Side-chain changes in a minibinder against a CipC-like protein

The site on the eukaryotic CipC-like antibiotic response protein posed a problem of mixed chemistry. Its largely helical surface combined hydrophobic side chains with small glycines and alanines, among charged residues of both signs. A binder had to cover the nonpolar surface while leaving those charges paired or exposed to water.

Target sequence: MVFGWGESQDHYEQTQNENTASLGHEVLAGGAGFAAMKMFEDRQRREGKPVSHAFAKELLAGFAAGEVDKLVETKGEDWVREHRMRERSQEQAEHLYDQHYGQDDQYDPNQRDAPEHFNRYDNNW

Starting minibinder, 63 residues: SPYSNYSPDHKEDLLSYTDEELERMLRHLRRRLREEGDSPMIRDAIEAVLEAAKKRKELIANN

The two are predicted to dock like this:
């Protein structure tokens, strides 16, 4: 199951404010997907150049897996694999990406503003 | 192709990445190599990320 921008943002904020050991796999995957998108936007908006959708999704896959790797310390690798957390978080990040950029020919920070959900954070762009 | 951005034409873009970003890309590519099998394209992408990490360290040390 994948979540929209508002729901995944709520999941992300839960992961920032609560012990991840007490959170379920859907909240953790939604939060990881949102965090991957946030990291992606922080990276790409500093650069200011277009990239293909395929490359954007490859970055998102790596960033999302990195968020899940943090969960190994609290949940264990067996739990992470059992719930397919790396796959779920990647699917979540790609869903958010497609909701915002899917109608465009490529990711282009000069033609489309970042999602408004990032406005409450202290961004470097 | 998702690997086109690891070509020589894009290696300066990789130099703008942070250490954490490069580490996550590297872990992901290595995981893909294990799970999808040996691939010259994935190995080339891994080498590009490693070269960017090395070059980035050299640029920082010279500052």
């Amino acid at each position: 199951m994948v979540f929209g921008w508002g729901e995944s943002q709520d999941h992300y904020e839960q992961t920032q404010n609560e012990n991840t050991a007490s959170l379920g796999h859907e909240v953790l995957a939604g939060g990881a997907g949102f965090a991957a998108m946030k990291m992606f936007e922080d990276r790409q908006r500093r650069e200011g150049k277009p990239v293909s959708h395929a490359f954007a999704k490859e970055l998102l896959a790596g960033f999302a897996a990195g968020e899940v790797d943090k969960l190994v310390e609290t949940k264990g690798e067996d739990w992470v694999r059992e719930h397919r957390m790396r796959e779920r978080s990647q699917e979540q990040a790609e869903h958010l990406y497609d909701q915002h950029y899917g109608q465009d020919d490529q990711y282009d920070p000069n033609q489309r503003d970042a999602p408004e959900h990032f406005n409450r954070y202290d961004n470097n762009w | 192709s998702p690997y086109s951005n690891y070509s020589p034409d894009h290696k300066e873009d990789l130099l703008s990445y942070t250490d954490e970003e490069l580490e996550r890309m590297l872990r992901h590519l290595r995981r893909r190599l294990r799970e999808e099998g040996d691939s010259p394209m994935i190995r080339d992408a891994i080498e590009a990320v490693l070269e960017a990490a090395k070059k980035r360290k050299e640029l920082i040390a010279n500052n």

All structures and binding outcomes here were computed, and none was tested experimentally. In each round, a script applied two mutations to the running best. All mutations were in the binder, and every residue cited with a number of 39 or higher belongs to the target.

Round 1 introduced L15K and Y17L, which were predicted to strengthen binding. In a binder loop, Tyr17 had rested against target Arg43 and Leu59, and the smaller leucine kept only Arg43. Position 15 had no lasting contact before or after. Binder His10 newly engaged Val51, Ser52 and Phe55, so the gain may have come from better seating of the first helix. Both mutations were carried forward.

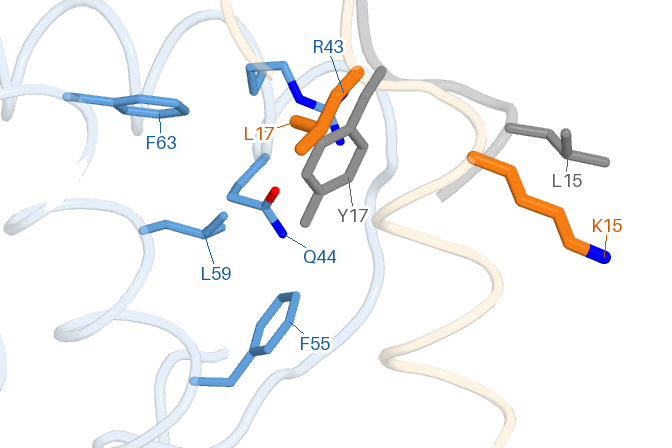
Y17L and L15K with target Arg43, Leu59 and Phe63, showing old side chains in gray, new ones in orange and target residues in blue. Here and below, any dashes link polar atoms that lie close in one sampled model; the text follows the consensus of the predictions, so the two can differ.

In round 2, H10E and H28Y were expected to enhance affinity. Glu10 kept histidine's hydrogen bond to the target's Ser52 backbone and added one to its side chain. In the second helix, Tyr28 gave up histidine's bond to Glu58 but covered Ala65 as well as Ala61 and Gly62, small residues that leave room for a flat ring. Binder Tyr6 now bonded to Glu58. Either mutation could have supplied the gain, and both were kept.

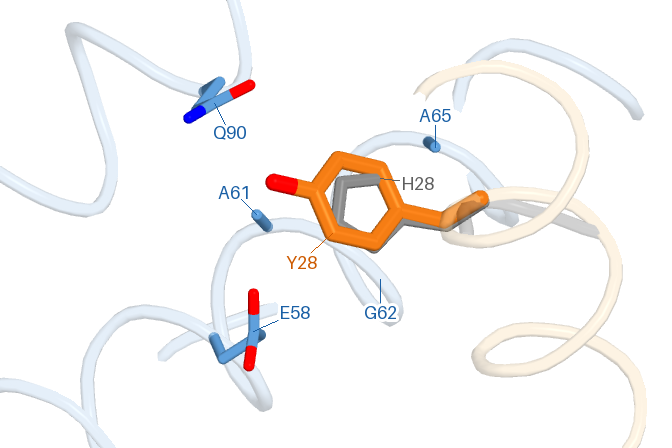
H28Y beside target Glu58, Ala61, Gly62 and Ala65.

Round 3 paired E21Q with Y28L and was predicted to weaken binding greatly. In the second helix, neutral Gln21 lost glutamate's salt bridge to target Arg43, while Leu28 reached only Ala61. The lost charge pair and the reduced coverage were both plausible causes, and the running best stayed unchanged.

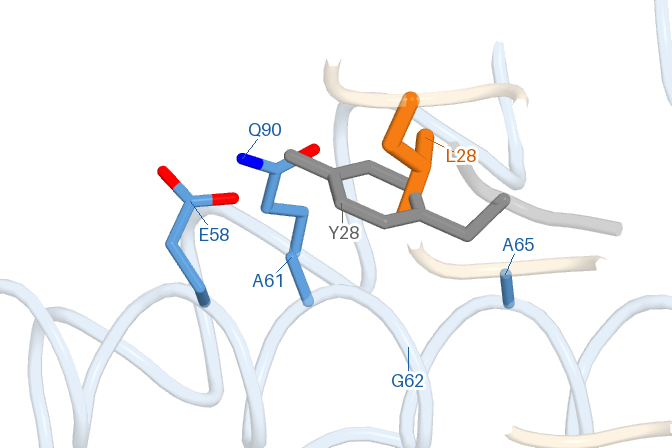
Y28L beside target Ala61, Gly62 and Ala65.

E10M and R31Q, in round 4, were expected to reduce affinity sharply. Methionine could not reproduce the hydrogen bonds from Glu10 to target Ser52, and glutamine replaced an arginine that lay against target Arg86 despite their like charges. The variant could not be placed reliably, so its contacts were unknown.

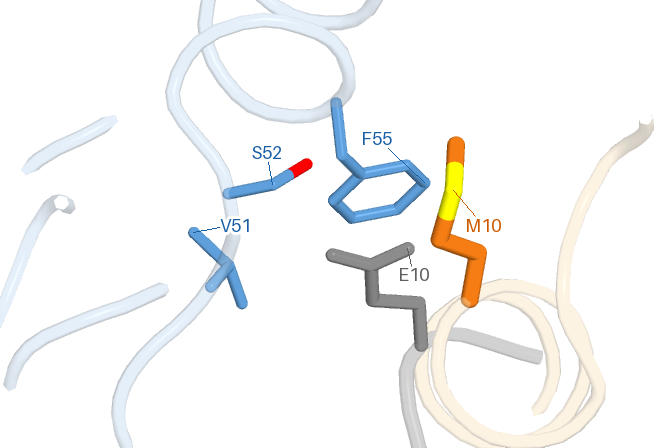
E10M with target Val51, Ser52 and Phe55.

Round 5 tried D13V and R27K, leaving predicted affinity about the same. In the first helix, valine gave up aspartate's hydrogen bond to target Gln44 but still touched Gln44 and Phe55, and it removed a negative charge near Glu47. These effects may have offset each other. Lys27 preserved arginine's salt bridge to Asp69. Neither mutation was adopted.

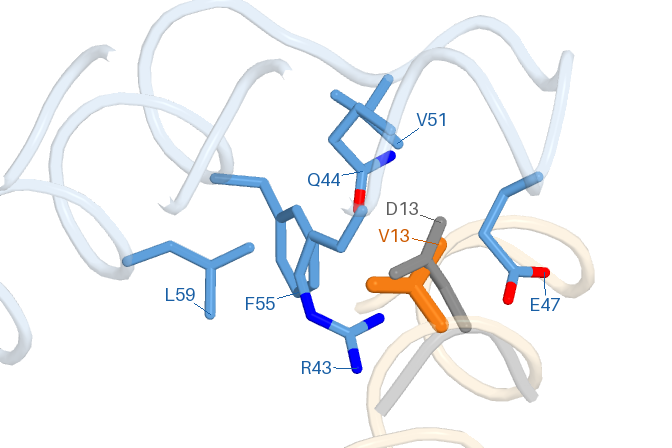
D13V among target Gln44, Glu47 and Phe55.

With Y6R and E10D in round 6, binding was predicted to be much weaker, and no dependable arrangement of the complex emerged. Tyr6, in the binder's opening loop, had contacted target Phe55 and Glu58. Losing its ring may have mattered, and aspartate, although still acidic, may have been too short to reach Ser52.

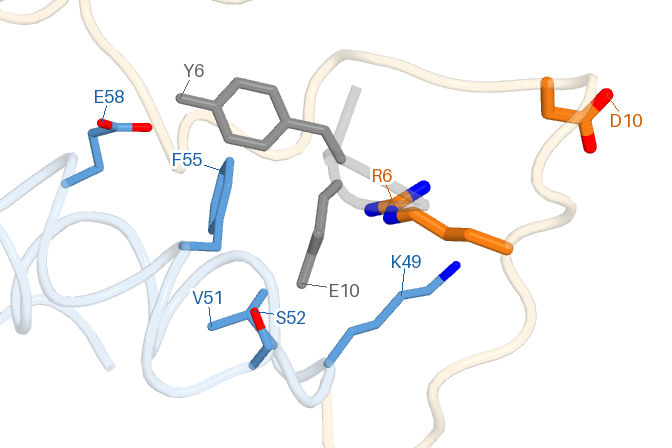
Y6R and E10D, laid onto the earlier design's pose, with target Ser52, Phe55 and Glu58.

Round 7 combined E10F and R24Q, for a large expected reduction in affinity. Arg24, in the second helix, had touched target Met39 and Gly66, bonded to the Phe63 backbone and paired with Glu67. Glutamine lacked its reach and charge, while phenylalanine lacked the polar tip of Glu10. The variant's position was too uncertain to assign new contacts.

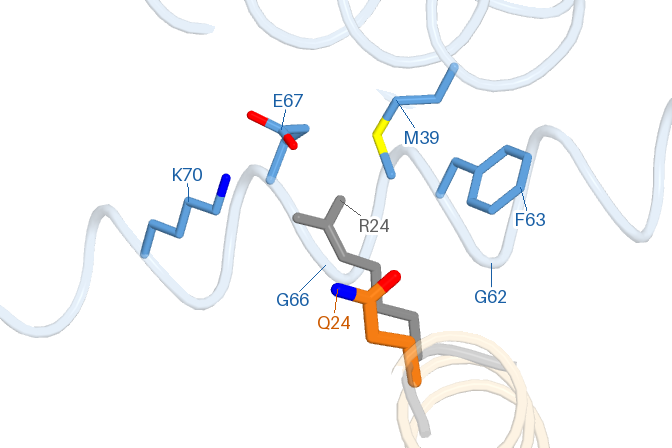
R24Q with target Met39, Phe63, Gly66 and Glu67.

Round 8 brought L22S and R32K, both in the second helix, and was predicted to strengthen binding. Position 22 made no persistent target contact in either form, and Lys32 retained arginine's salt bridge to Glu58. Binder Leu17 gained contact with Phe63, but the contacts otherwise did little to explain the result. Both mutations entered the running best.

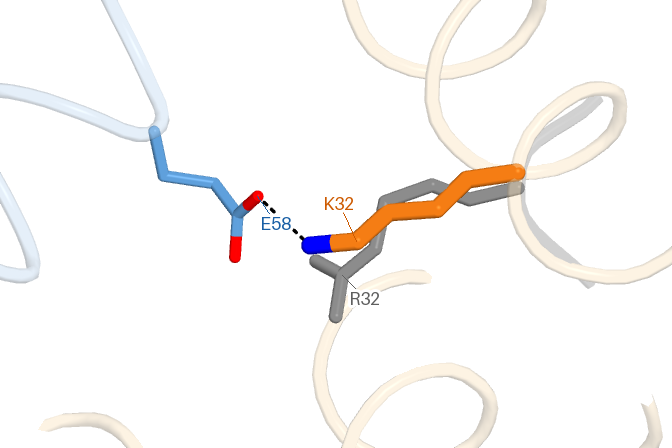
R32K beside target Glu58.

In round 9, L14Y and R24M were expected to reduce affinity. Tyr14, in the first helix, lay against target Phe55 as leucine had. Met24 made nonpolar contacts but lost arginine's bonds to Glu67 and the Phe63 backbone. Binder Asp13 also lost its links to Arg43 and Gln44, possibly because its bulkier neighbor disturbed the helix.

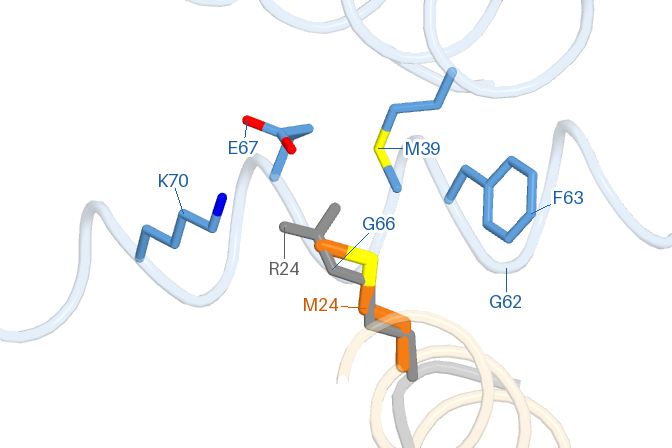
R24M with target Met39, Phe63, Gly66 and Glu67.

L14V and L29P followed in round 10 and were predicted to weaken binding severely. The two leucines had contacted target Phe55 and Glu58, respectively, and the variant had no trustworthy placement. Proline, which lacks a backbone amide hydrogen, may have disrupted the second helix, and valine may have fallen short of Phe55.

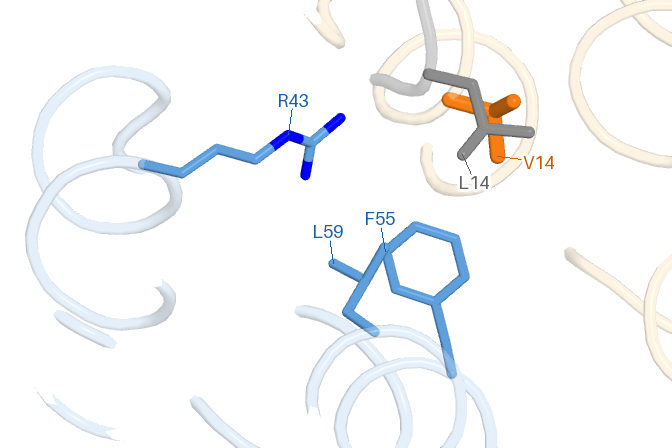
L14V with target Arg43, Phe55 and Leu59.

Round 11 made S16A and Y28F, and predicted binding weakened. Each mutation removed a hydroxyl. Phe28 covered the same target residues as tyrosine, whereas Ala16, in the first helix, exchanged hydrogen bonds to Arg43 and Glu47 for simple contact with Glu47. This suggested a cost at position 16, although the pairing did not isolate it.

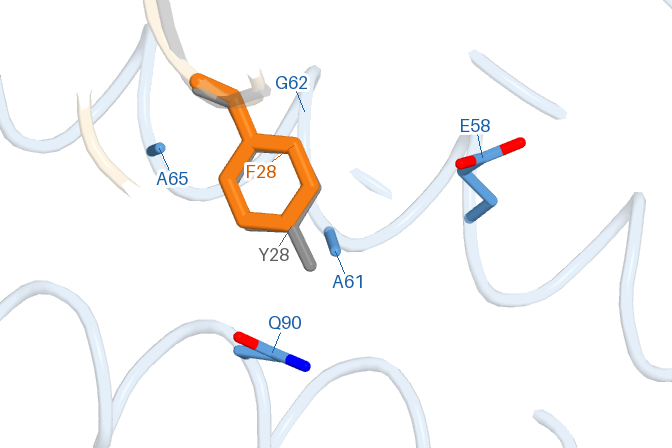
Y28F over target Ala61, Gly62 and Ala65.

For L17I and R27M in round 12, the expected affinity fell steeply, and the binder could not be positioned with confidence. Methionine removed the charge that paired with target Asp69. Isoleucine, which branches closer to the backbone than leucine, may also have fitted poorly against Arg43 and Phe63.

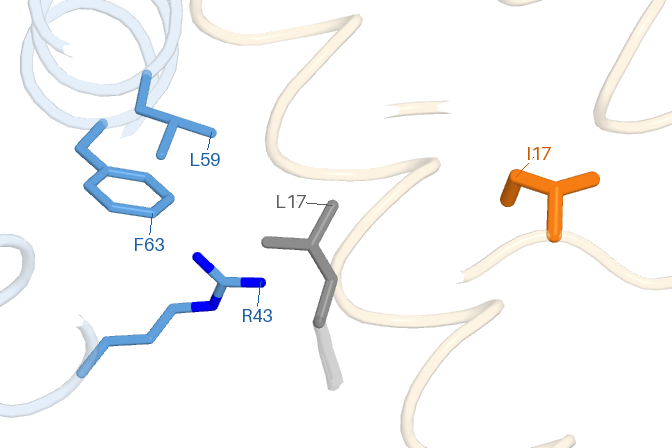
L17I, laid onto the earlier design's pose, with target Arg43, Leu59 and Phe63.

Round 13 joined S16H to R24M, with essentially no change in predicted binding. His16 kept serine's hydrogen bond to target Glu47, though not the one to Arg43. Met24 again lost the Glu67 salt bridge, while binder Glu20 paired with Lys70, as it also had in round 9. Arg24 thus appeared replaceable here; either L14Y had caused the earlier loss or His16 now compensated. The running best was retained.

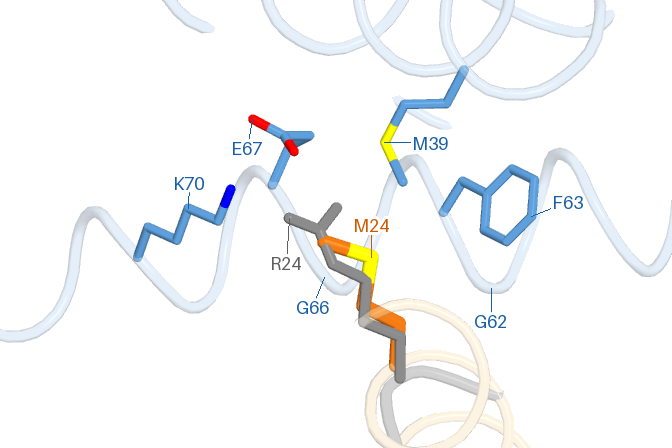
R24M with target Met39, Phe63, Glu67 and Lys70.

In round 14, S16W and R31Q were predicted to weaken binding greatly, leaving no reliable model of the contacts. Tryptophan may have been too large for serine's place by target Arg43 and Glu47. Glutamine also removed the charge of Arg31, which in the current running best formed a salt bridge with Asp69.

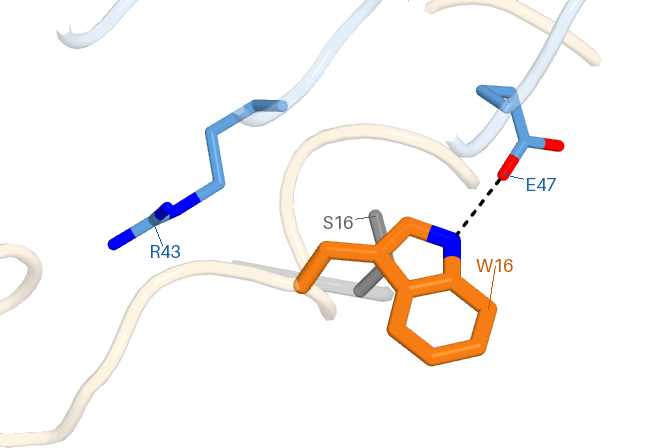
S16W beside target Arg43 and Glu47.

Round 15 tested R24K and M25Y, which were expected to reduce affinity markedly. Lys24 kept the salt bridge to target Glu67 but lost the backbone bond to Phe63. Met25 had lain across Glu58, Leu59 and Gly62, and tyrosine no longer touched Gly62. Binder Tyr6 also lost its bond to Glu58. A rigid ring may have suited this spot less well than a flexible chain.

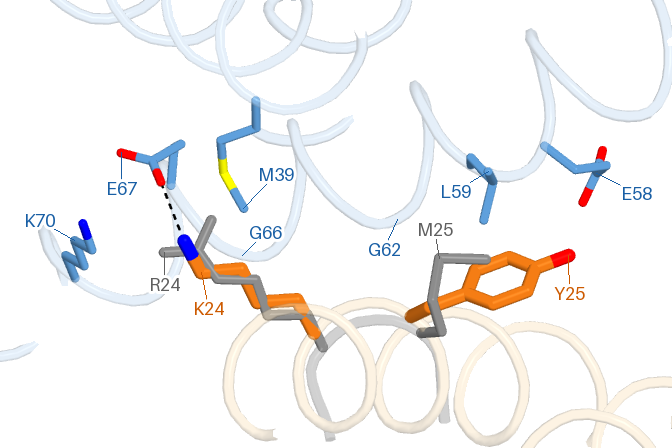
R24K and M25Y with target Glu58, Leu59, Gly62 and Glu67.

Y6R and D13S, in round 16, were predicted to weaken binding. Arg6 formed a salt bridge with target Glu58 but gave up tyrosine's contact with Phe55, and binder Lys32 lost its own bridge to Glu58. Ser13 kept the hydrogen bond to Gln44 but not aspartate's links to Arg43. The new charge pair apparently did not repay these losses.

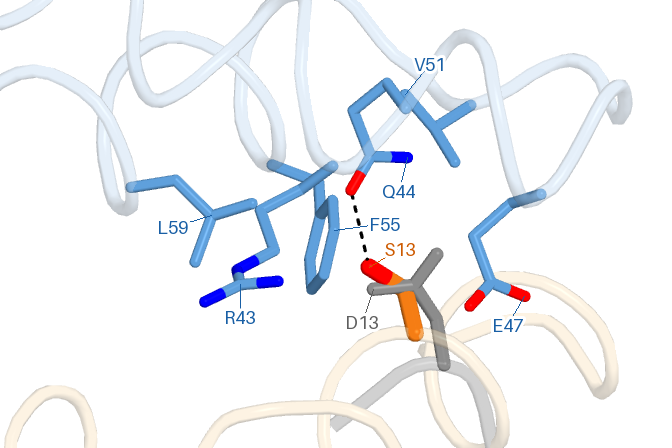
D13S among target Arg43, Gln44 and Phe55.

Round 17 introduced E10W and M25W, with a large drop in expected affinity. No credible bound arrangement was found. Tryptophan could not mimic glutamate's carboxylate at target Ser52, and at position 25 it may have crowded the target helix around Leu59 and Gly62.

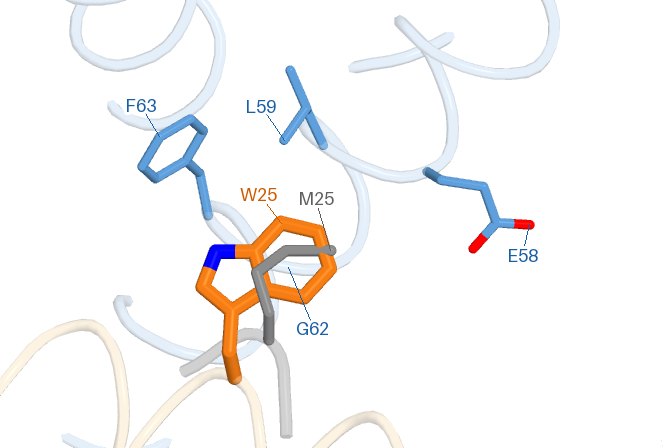
M25W with target Glu58, Leu59, Gly62 and Phe63.

In round 18, D13P and S16E were predicted to make binding far weaker. Pro13 touched target Arg43 and Gln44 without aspartate's polar bonds. Glu16 gained a salt bridge to Arg46 but put a negative charge beside Glu47, formerly serine's partner. Binder Leu14 lost Phe55 and Leu17 lost Arg43, consistent with a disturbed first helix.

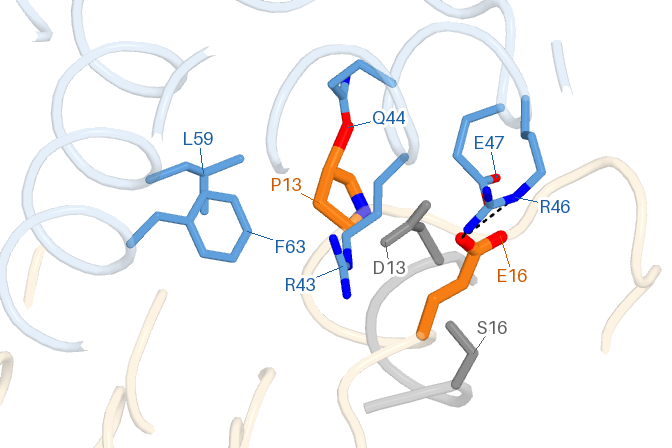
D13P and S16E with target Arg43, Arg46 and Glu47, the old binder laid onto the new pose.

Round 19 combined E10F with R27Y and was expected to reduce affinity substantially. Phe10 left target Ser52 and lay against Ala54, Phe55 and Glu58. Tyr27 traded the Asp69 salt bridge for contact with Ala65 and a hydrogen bond to Arg86. The binder shifted, separating Tyr6 from Phe55 and breaking the bonds from Asp13 to Arg43, which suggested that the original polar pairs had helped to align it.

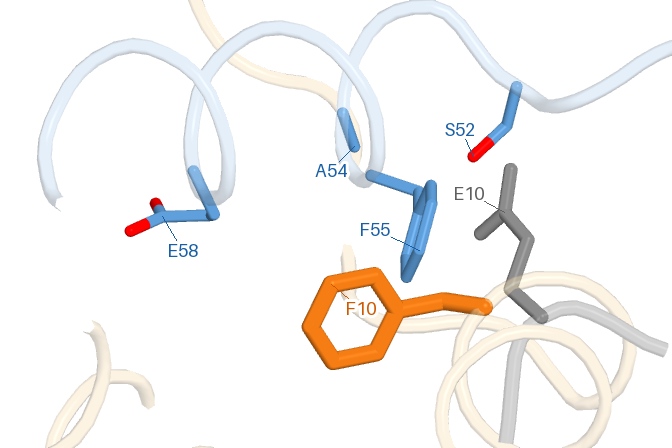
E10F with target Ser52, Ala54, Phe55 and Glu58, the old binder laid onto the new pose.

The best design overall came from round 8 and carried H10E, L15K, Y17L, L22S, H28Y and R32K. It was predicted to bind far more strongly than the starting design, and its interface was modelled with confidence.

Final sequence: SPYSNYSPDEKEDLKSLTDEESERMLRYLRRKLREEGDSPMIRDAIEAVLEAAKKRKELIANN

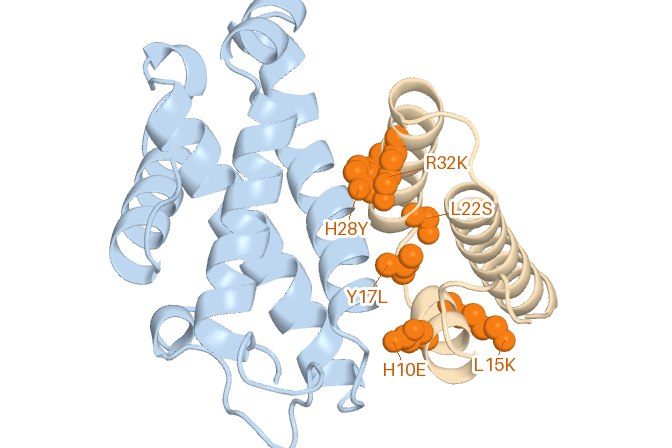
The final complex, with the target in pale blue, the binder in pale orange and side chains that differ from the start as orange spheres.

The predictions favored a nonpolar center held in register by polar contacts, although the paired mutations leave individual contributions as inferences. Binder Tyr6 and Leu14 covered target Phe55, Leu17 met Phe63, flexible Met25 lay over Leu59 and Gly62, and the ring of Tyr28 spanned Ala61, Gly62 and Ala65. Around them, the preferred binder residues were glutamate at 10 for Ser52, a hydrogen-bond donor of modest size at 16 for Glu47, an acid at 21 for Arg43, and positive charges at 27 and 31 for Asp69 and at 32 for Glu58. Asp13 and Arg24 added polar bonds, yet valine and methionine, respectively, were tolerated there in particular pairings.

The predictions disfavored designs that shortened Glu10 or made it hydrophobic, neutralized position 21, 27 or 31, or replaced Tyr6 with arginine. They also went against designs with tryptophan or glutamate at 16, a large ring at 25, or proline in either contacting helix.